User: My target is the bacterial large ribosomal subunit protein uL22: MEVRAIYKMARISPFKSRDVARSIKGMDARDAFNVLAFYPKKAARLIRKTLGSAIANAENNHNLRAQDLYVKGVFVDEGPKFRRYQPKARGSAGIIRKRTAHICVVLDEKENKS

My starting design is an antibody Fv: VH: QVQLQESGPGLVKPSETLSLTCTVSGFSVSDYEWHWVRQAPGKGLEWLGVIVDDGNTNYNTPFTSRLTISVDTSKNQFSLKLSSVTAADTAVYYCARLSLMNFQHWGQGTLVTVSS VL: EIVLTQSPDFQSVTPKEKVTITCRASQSNGAPIHWYQQKPDQSPKLLIKHTSYRASGIPSRFSGSGSGTDFTLTINSLEAEDAATYYCQQTFNARGTFGQGTKLEIK

The predicted pose of the binder on its target:
């Protein structure tokens, strides 16, 4: 059973986030949550927050235990930009953009290993 | 595909400055933490230092007086300078990118020999 | 400030045997340990990330475990291609630390 959470309109570059996403794919959900706390980057903090939401969703809405979950995937899609282009003479300061991303964390049940 | 490539002189005279450059492709140097690691012939890996994405540096204690790590964003490169070298500084020098507390990406390494 | 001490420094091993390499941190800071394999004339290659997770493409005979100050790399059935030097590593407060290395030879 898959459980997911989404953090929409995150103010981060999708490229920075995908490195973190690849690093935690396949990890136990709690281990991933703890490891992300040691990485002092905004992408890790936002993915960690989203992972926490996914764990809470699994526990509260699907009656699953966090210990039985692993990170099936973390998906980061480019979101809309918050600022428009403003053309400037000679182009010197004409582009001010804040990148956004949508972060989706997908958890799945571990196979029975008892 | 991320690639790191060390470049610089392979021979440096004692008391001079060792200078190396790591060229990065596939990613921007301003987005990550960049490390230098060296390995003397027949010895283990020795962490030298890091430059983080805000420009701050942290150097291994024996090197704090001799080591400078810097970034050139226009060339997508970061660099090492080690001053006052001796034969003990002969090593293979690696550049590496930190990815969530570990080094997933390494350059091929370049041997620098300190000799007259 | 953290020192990582590996044991043994060197081990000669028969193929198919189980090999255990330890890494001891001088103090516990809660951060995970990572393991690297380095063959002659090659860059280090990440084997185990975050104490117990194999990196992509790493054979299942490699495993890691540990907590606190004591960490272990295990090769469950050694193959000839596993002859290499192995390093543990930790990053804490933007500083990297490597163990001194463990050299494995076949025979």
């Amino acid at each position: 059973m898959e459980v997911r959470a989404i953090y929409k309109m995150a103010r981060i570059s999708p490229f920075k986030s995908r490195d973190v996403a690849r690093s935690i794919k396949g990890m136990d959900a709690r281990d991933a949550f703890n490891v992300l706390a040691f990485y002092p980057k905004k992408a890790a903090r936002l993915i960690r927050k989203t992972l926490g939401s996914a764990i809470a969703n699994a526990e509260n809405n699907h009656n699953l235990r966090a210990q039985d979950l692993y990170v099936k995937g973390v998906f980061v899609d480019e979101g809309p930009k918050f600022r428009r282009y403003q053309p400037k003479a000679r182009g010197s300061a004409g582009i001010i953009r804040k990148r956004t991303a949508h972060i989706c964390v997908v958890l799945d049940e571990k196979e029975n290993k008892s | 595909q991320v690639q790191l490539q060390e470049s610089g002189p392979g021979l440096v005279k004692p008391s001079e400055t060792l200078s190396l450059t790591c060229t990065v492709s596939g990613f921007s140097v301003s987005d990550y933490e960049w490390h230098w690691v060296r390995q003397a012939p027949g010895k283990g890996l020795e962490w030298l230092g890091v430059i983080v994405d805000d420009g701050n540096t942290n150097y291994n204690t024996p090197f704090t007086s001799r080591l400078t790590i810097s970034v050139d964003t226009s060339k997508n490169q970061f660099s090492l300078k080690l001053s006052s070298v001796t034969a003990a500084d002969t090593a293979v020098y690696y550049c590496a990118r930190l990815s969530l507390m570990n080094f997933q990406h390494w350059g091929q390494g370049t041997l620098v020999t300190v000799s007259s | 400030e953290i020192v990582l001490t590996q044991s043994p420094d060197f081990q000669s091993v028969t193929p198919k045997e189980k090999v255990t390499i330890t890494c001891r941190a001088s103090q516990s800071n809660g951060a995970p340990i990572h393991w690297y394999q380095q063959k002659p004339d090659q860059s280090p290659k990440l084997l185990i990330k975050h104490t117990s997770y194999r990196a992509s493409g790493i054979p299942s005979r490699f495993s890691g475990s540990g907590s606190g100050t004591d960490f272990t790399l295990t090769i469950n059935s050694l193959e000839a291609e596993d002859a290499a030097t192995y390093y543990c590593q930790q990053t804490f407060n933007a500083r990297g630390t490597f163990g001194q290395g463990t050299k494995l030879e076949i025979k």

How does it sit on the target?

Expert: All structures and binding effects here are predictions, not measurements, and may be mistaken. Numbering runs sequentially along each chain; binder residues are marked VH or VL, and unmarked ones are the target's.

The Fv covers a mostly helical surface. VH L100 rests against S23, V35, L36 and Y39, while VH M101 and VL A31 meet F38. VL H50 and VL Y53 lie against M27. Salt bridges join VH E33 and VH D53 to K41, and VH R97 to D19.

User: Following VL H50->E, how does binding compare with the start?

Expert: It is predicted to be worse, so the start remains the working design. The CDR-L2 histidine lies against M27 and V35, whereas the glutamate variant cannot be placed reliably. A charge probably suits those nonpolar neighbours poorly.

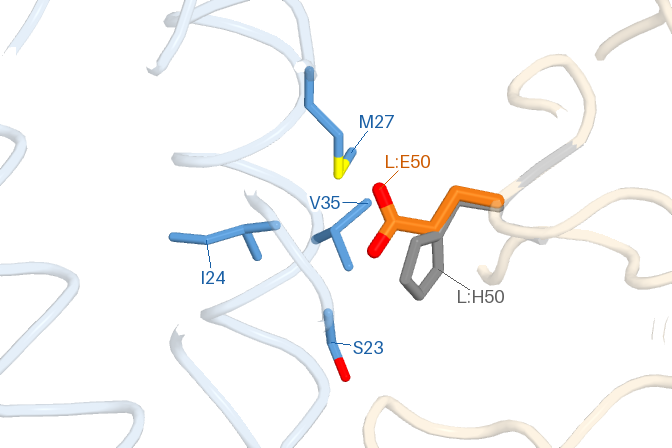
VL H50->E overlaid on the earlier pose, with the old side chain gray, the new one orange, and target S23, I24, M27 and V35 blue. These views use one predicted model apiece and draw its polar contacts as dashes; a bond that most other predictions lack is treated as absent in the text.

User: Would VH M101->E raise or lower binding?

Expert: Lower it, by prediction, so the edit is dropped. This CDR-H3 methionine leans on F38, and no dependable pose emerges with glutamate. Burying a carboxylate against an aromatic ring is likely costly.

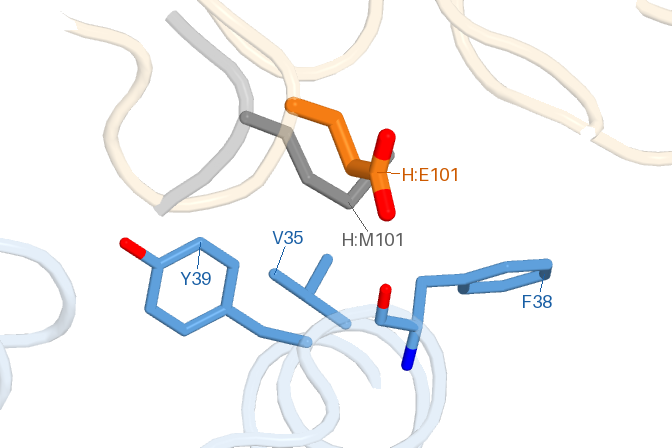
VH M101->E with target V35, F38 and Y39.

User: With VH M101->L and VH Q104->E together, is binding tighter or looser?

Expert: Much tighter, as modelled, and this becomes the working design. Leucine keeps F38 and adds Y39, plausibly fitting the aromatic pair better. Also in CDR-H3, the glutamine has no steady contact, while the glutamate grazes R22. Elsewhere, VL P32 gains contact with V35, and VL H50 replaces VH S99 as a hydrogen-bond partner of S23. Neither edit can take the credit alone.

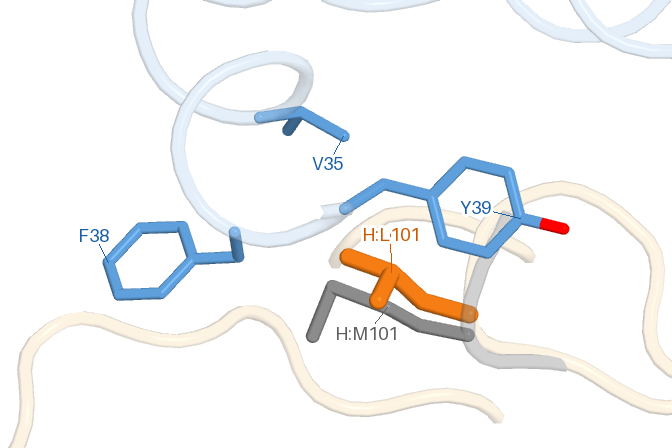
VH M101->L with target V35, F38 and Y39.

User: Does VH L101->H retain less affinity than the working design?

Expert: Yes, far less is predicted, so leucine stays. Histidine keeps F38 and Y39, adds V35, and hydrogen-bonds to the backbone of F38 and Y39. Those contacts don't explain the loss; perhaps stripping water from a polar ring costs more than they repay.

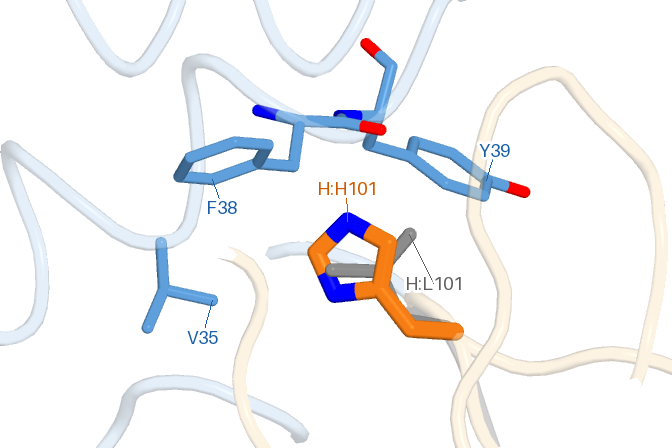
VH L101->H with target V35, F38 and Y39.

User: How does the binder compare after VH E33->Q?

Expert: It is expected to bind worse, and glutamate is kept. The CDR-H1 glutamate lies against K41 and forms a salt bridge with it; neutral glutamine only brushes Y39 and P40. VL K49 and VL H50 also lose their hydrogen bonds to S23, though a close approach of like charges, VH R97 and R22, disappears. The charge pairing with K41 seems to matter.

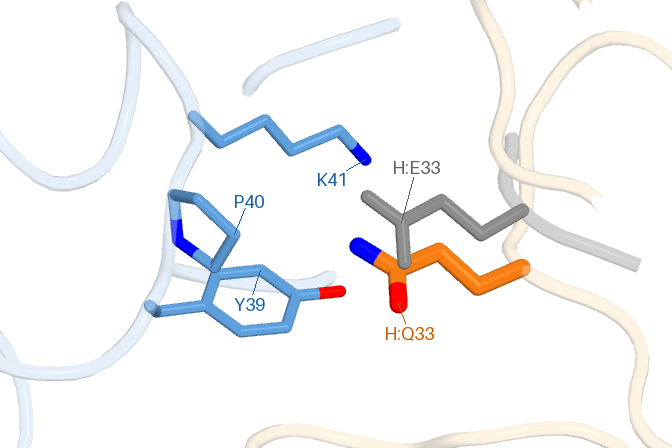
VH E33->Q with target Y39, P40 and K41.

User: Should VL A94->L raise or lower binding?

Expert: Raise it, according to the prediction, so this step gives the new working design. The CDR-L3 alanine makes no lasting contact, but leucine reaches Y39 and P40, probably burying more nonpolar surface. VH E33 also gains packing and a hydrogen bond with Y39.

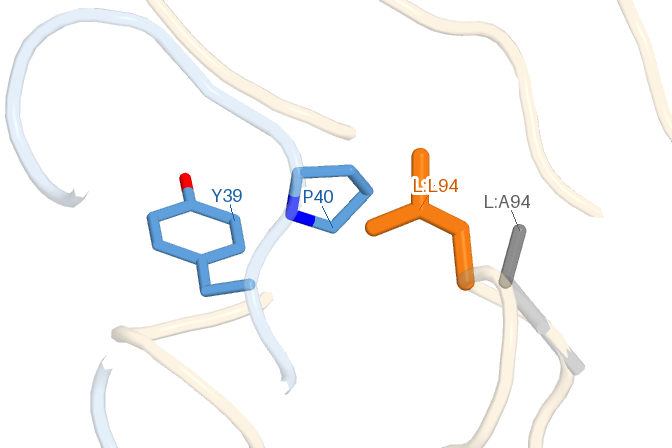
VL A94->L with target Y39 and P40.

User: Does VL Y53->H with VL L94->R bind more tightly or more loosely?

Expert: Far more loosely, as computed, and neither edit is kept. In CDR-L2, histidine retains tyrosine's M27 contact and D31 hydrogen bond, but loses its packing on D31 and its bond to the D28 backbone. Arginine touches P40 and bonds to its backbone, yet gives up Y39 and brings positive charge near K41. VH E33 loses Y39 too. Either edit could be responsible.

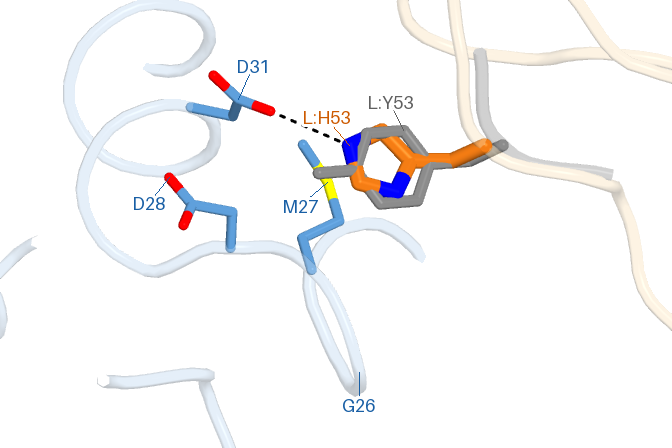
VL Y53->H with target G26, M27, D28 and D31.

User: Does VH S99->Y hold less affinity than the working design?

Expert: Yes, predicted affinity falls steeply, so serine stays. This CDR-H3 serine hydrogen-bonds to D19; tyrosine presses against D19 and bonds to its backbone instead. VH Y32 gains a bond to D19, but VH D31 loses K16 and VH E33 loses Y39. The bulky ring may be nudging CDR-H1 out of place.

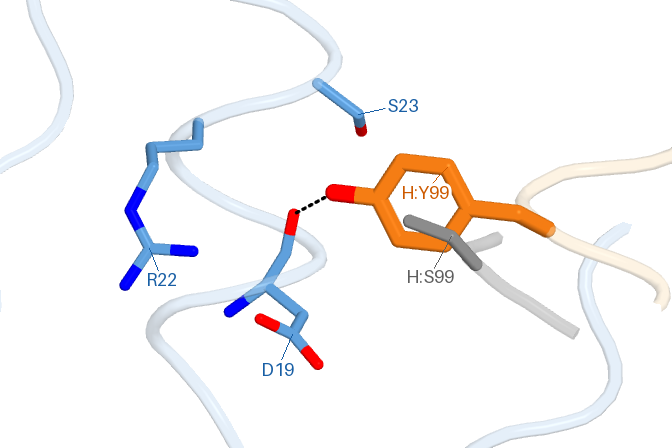
VH S99->Y with target D19, R22 and S23.

User: Following VH L101->W and VL Y53->F, how does binding compare?

Expert: It is predicted to be far worse, and both edits are dropped. In the working design, the leucine fits against F38 and Y39, and the tyrosine hydrogen-bonds to D31 and the D28 backbone. The variant has no trustworthy pose from which to read new contacts. Tryptophan may be too large for the space, and phenylalanine lacks the hydroxyl for side-chain hydrogen bonding, but this step cannot separate the two effects.

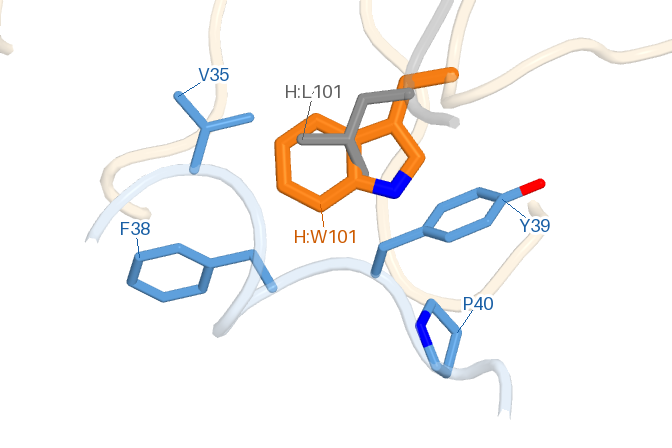
VH L101->W with target V35, F38, Y39 and P40.

User: Would VH V52->I be expected to raise or lower binding?

Expert: Neither; predicted binding is about the same, leaving the working design unchanged. Both residues only skim K41 from CDR-H2, so the extra carbon apparently has little to engage.

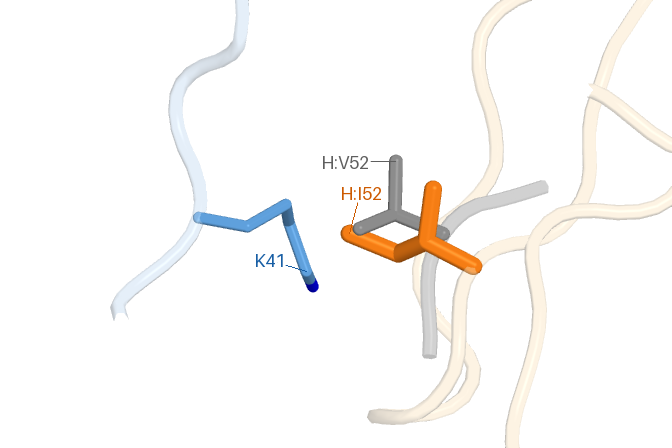
VH V52->I with target K41.

User: Does the VH H105->Y variant bind more tightly or more loosely?

Expert: It is modelled to bind about as well, so histidine stays. At the end of CDR-H3, the histidine hardly reaches R22, while tyrosine forms a hydrogen bond with it. That bond brings no clear benefit, perhaps because it merely replaces bonds that both side chains could make with water.

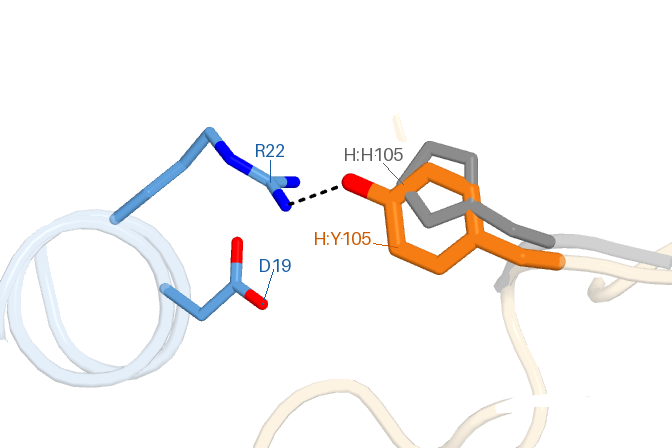
VH H105->Y with target D19 and R22.

User: Does VH D53->E retain less affinity than the working design?

Expert: No, its computed affinity is about the same, and aspartate is kept. The CDR-H2 aspartate forms salt bridges with both K16 and K41, whereas the longer glutamate pairs with K41 only. Keeping a negative charge near K41 may matter more than the second bridge.

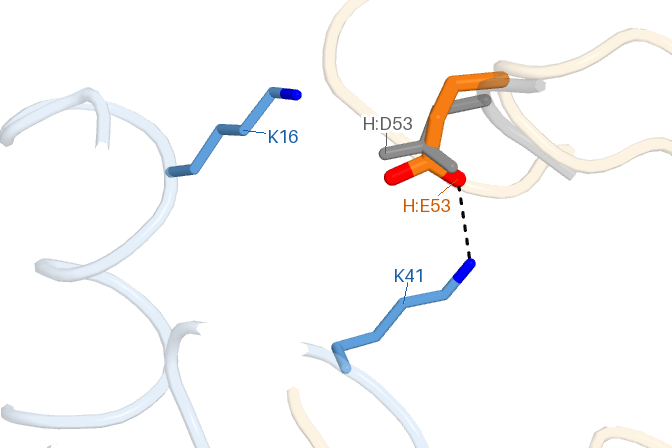
VH D53->E with target K16 and K41.

User: How does the binder compare after VH D53->N and VL Y53->I?

Expert: It is expected to bind far worse, so neither edit is carried forward. Where this variant sits is uncertain, leaving only the old contacts to reason from. Asparagine removes the charge that pairs with K16 and K41. Isoleucine removes the ring that lies on M27 and D31, along with its hydrogen-bonding hydroxyl. The loss could come from either site or both.

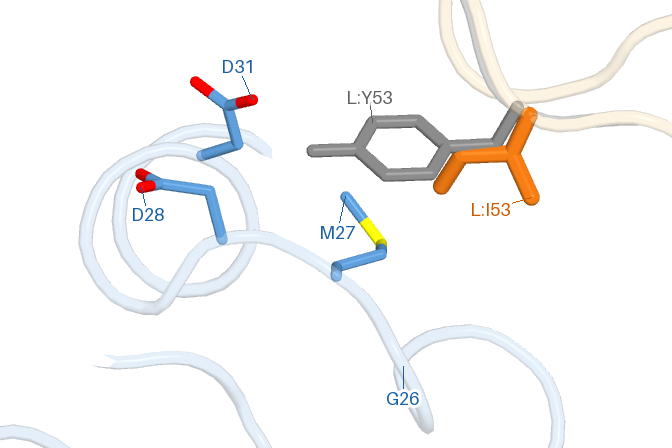
VL Y53->I overlaid on the earlier pose, with target G26, M27, D28 and D31.

User: Would VL N29->H raise or lower binding?

Expert: Neither, by prediction, so the working design stands. In CDR-L1, asparagine and histidine alike make only glancing contact with F38. The position is probably too peripheral for this swap to matter.

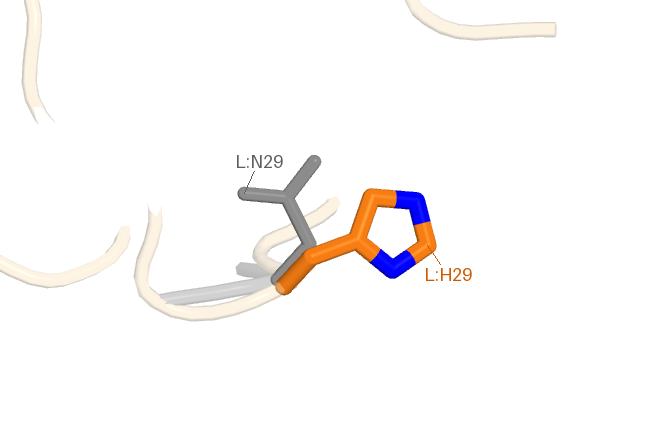
VL N29->H, with no target residue near enough to be drawn.

User: With VH D31->I and VH S99->Y together, is binding tighter or looser?

Expert: Looser, as modelled, and both are set aside. The CDR-H1 aspartate rests against K16, while isoleucine instead bonds to K41 through its own backbone. Tyrosine again trades serine's D19 hydrogen bond for packing on D19 and a bond to its backbone.

The Fv also shifts on the target. New hydrogen bonds join VH Y32 to D19, the VL G30 backbone to N34, and VL H50 to Y39, but VH E33 loses its Y39 contacts and its packing on K41. Since VH S99->Y is unfavorable alone, it is the likelier cause, though the isoleucine's own effect is not isolated.

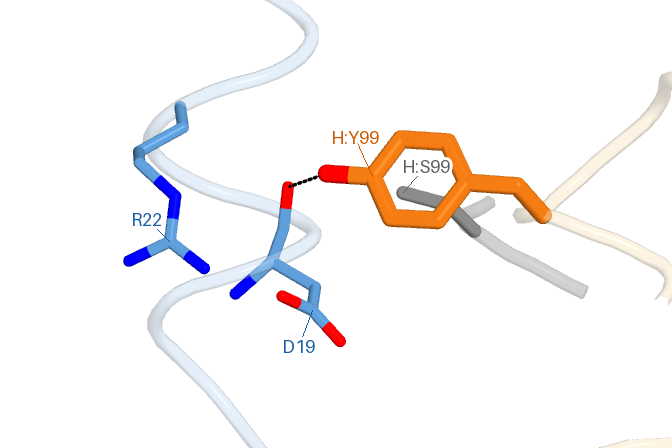
VH S99->Y with target D19 and R22.

User: Does VL G30->L with VL Y53->T hold less affinity than the working design?

Expert: Yes, much less is predicted, and neither edit is kept. The CDR-L1 glycine just grazes F38, while the tyrosine engages M27, D28 and D31; the variant cannot be positioned with confidence. Threonine is probably too short to replace the tyrosine, and leucine might crowd F38 or strain a loop that needs glycine. Their shares of the loss are unknown.

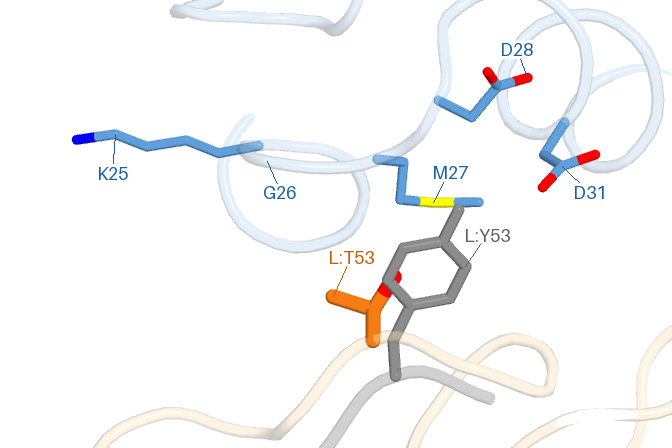
VL Y53->T with target K25, G26, M27, D28 and D31.

User: Which design comes out best overall?

Expert: The one carrying VH M101->L, VH Q104->E and VL A94->L. It is predicted to bind far better than the start, with a confidently modelled interface in which VH E104 forms a salt bridge with R22.

Its sequence is: VH: QVQLQESGPGLVKPSETLSLTCTVSGFSVSDYEWHWVRQAPGKGLEWLGVIVDDGNTNYNTPFTSRLTISVDTSKNQFSLKLSSVTAADTAVYYCARLSLLNFEHWGQGTLVTVSS VL: EIVLTQSPDFQSVTPKEKVTITCRASQSNGAPIHWYQQKPDQSPKLLIKHTSYRASGIPSRFSGSGSGTDFTLTINSLEAEDAATYYCQQTFNLRGTFGQGTKLEIK

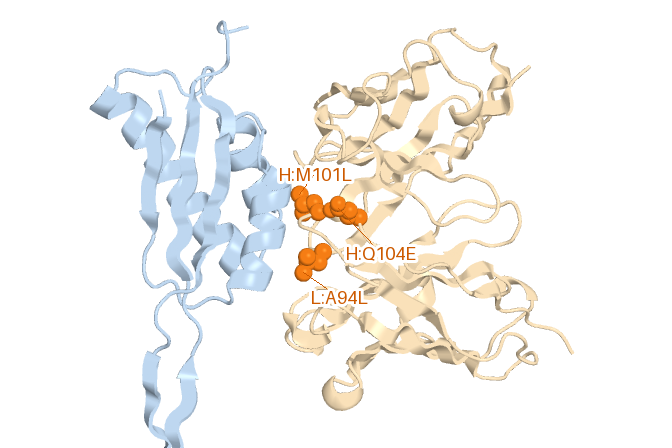
The whole final complex, with the target pale blue, the binder pale orange, and the side chains that differ from the start as orange spheres.

User: What does this target want from a binder?

Expert: The predictions favor medium-sized nonpolar side chains over V35, F38, Y39 and P40, supplied here by VH L100, VH L101 and VL L94. Around that patch, they favor complementary charges, most clearly VH E33 against K41. Either acid serves at VH position 53. VH R97 pairs with D19 and VH E104 with R22, though neither pairing is tested alone.

They also favor keeping VL H50 against M27 and V35, and the small VH S99 beside D19. VL Y53 appears valuable for combining a ring with a hydroxyl: every variant replacing it fares far worse, although each carries a second edit.

The predictions argue against glutamate or histidine at VH position 101, an acid at VL position 50, a bulky tyrosine at VH position 99, and neutralizing VH E33. The swaps at the fringe, at VH V52, VH H105 and VL N29, change little, and an added hydrogen bond does not by itself mean tighter predicted binding.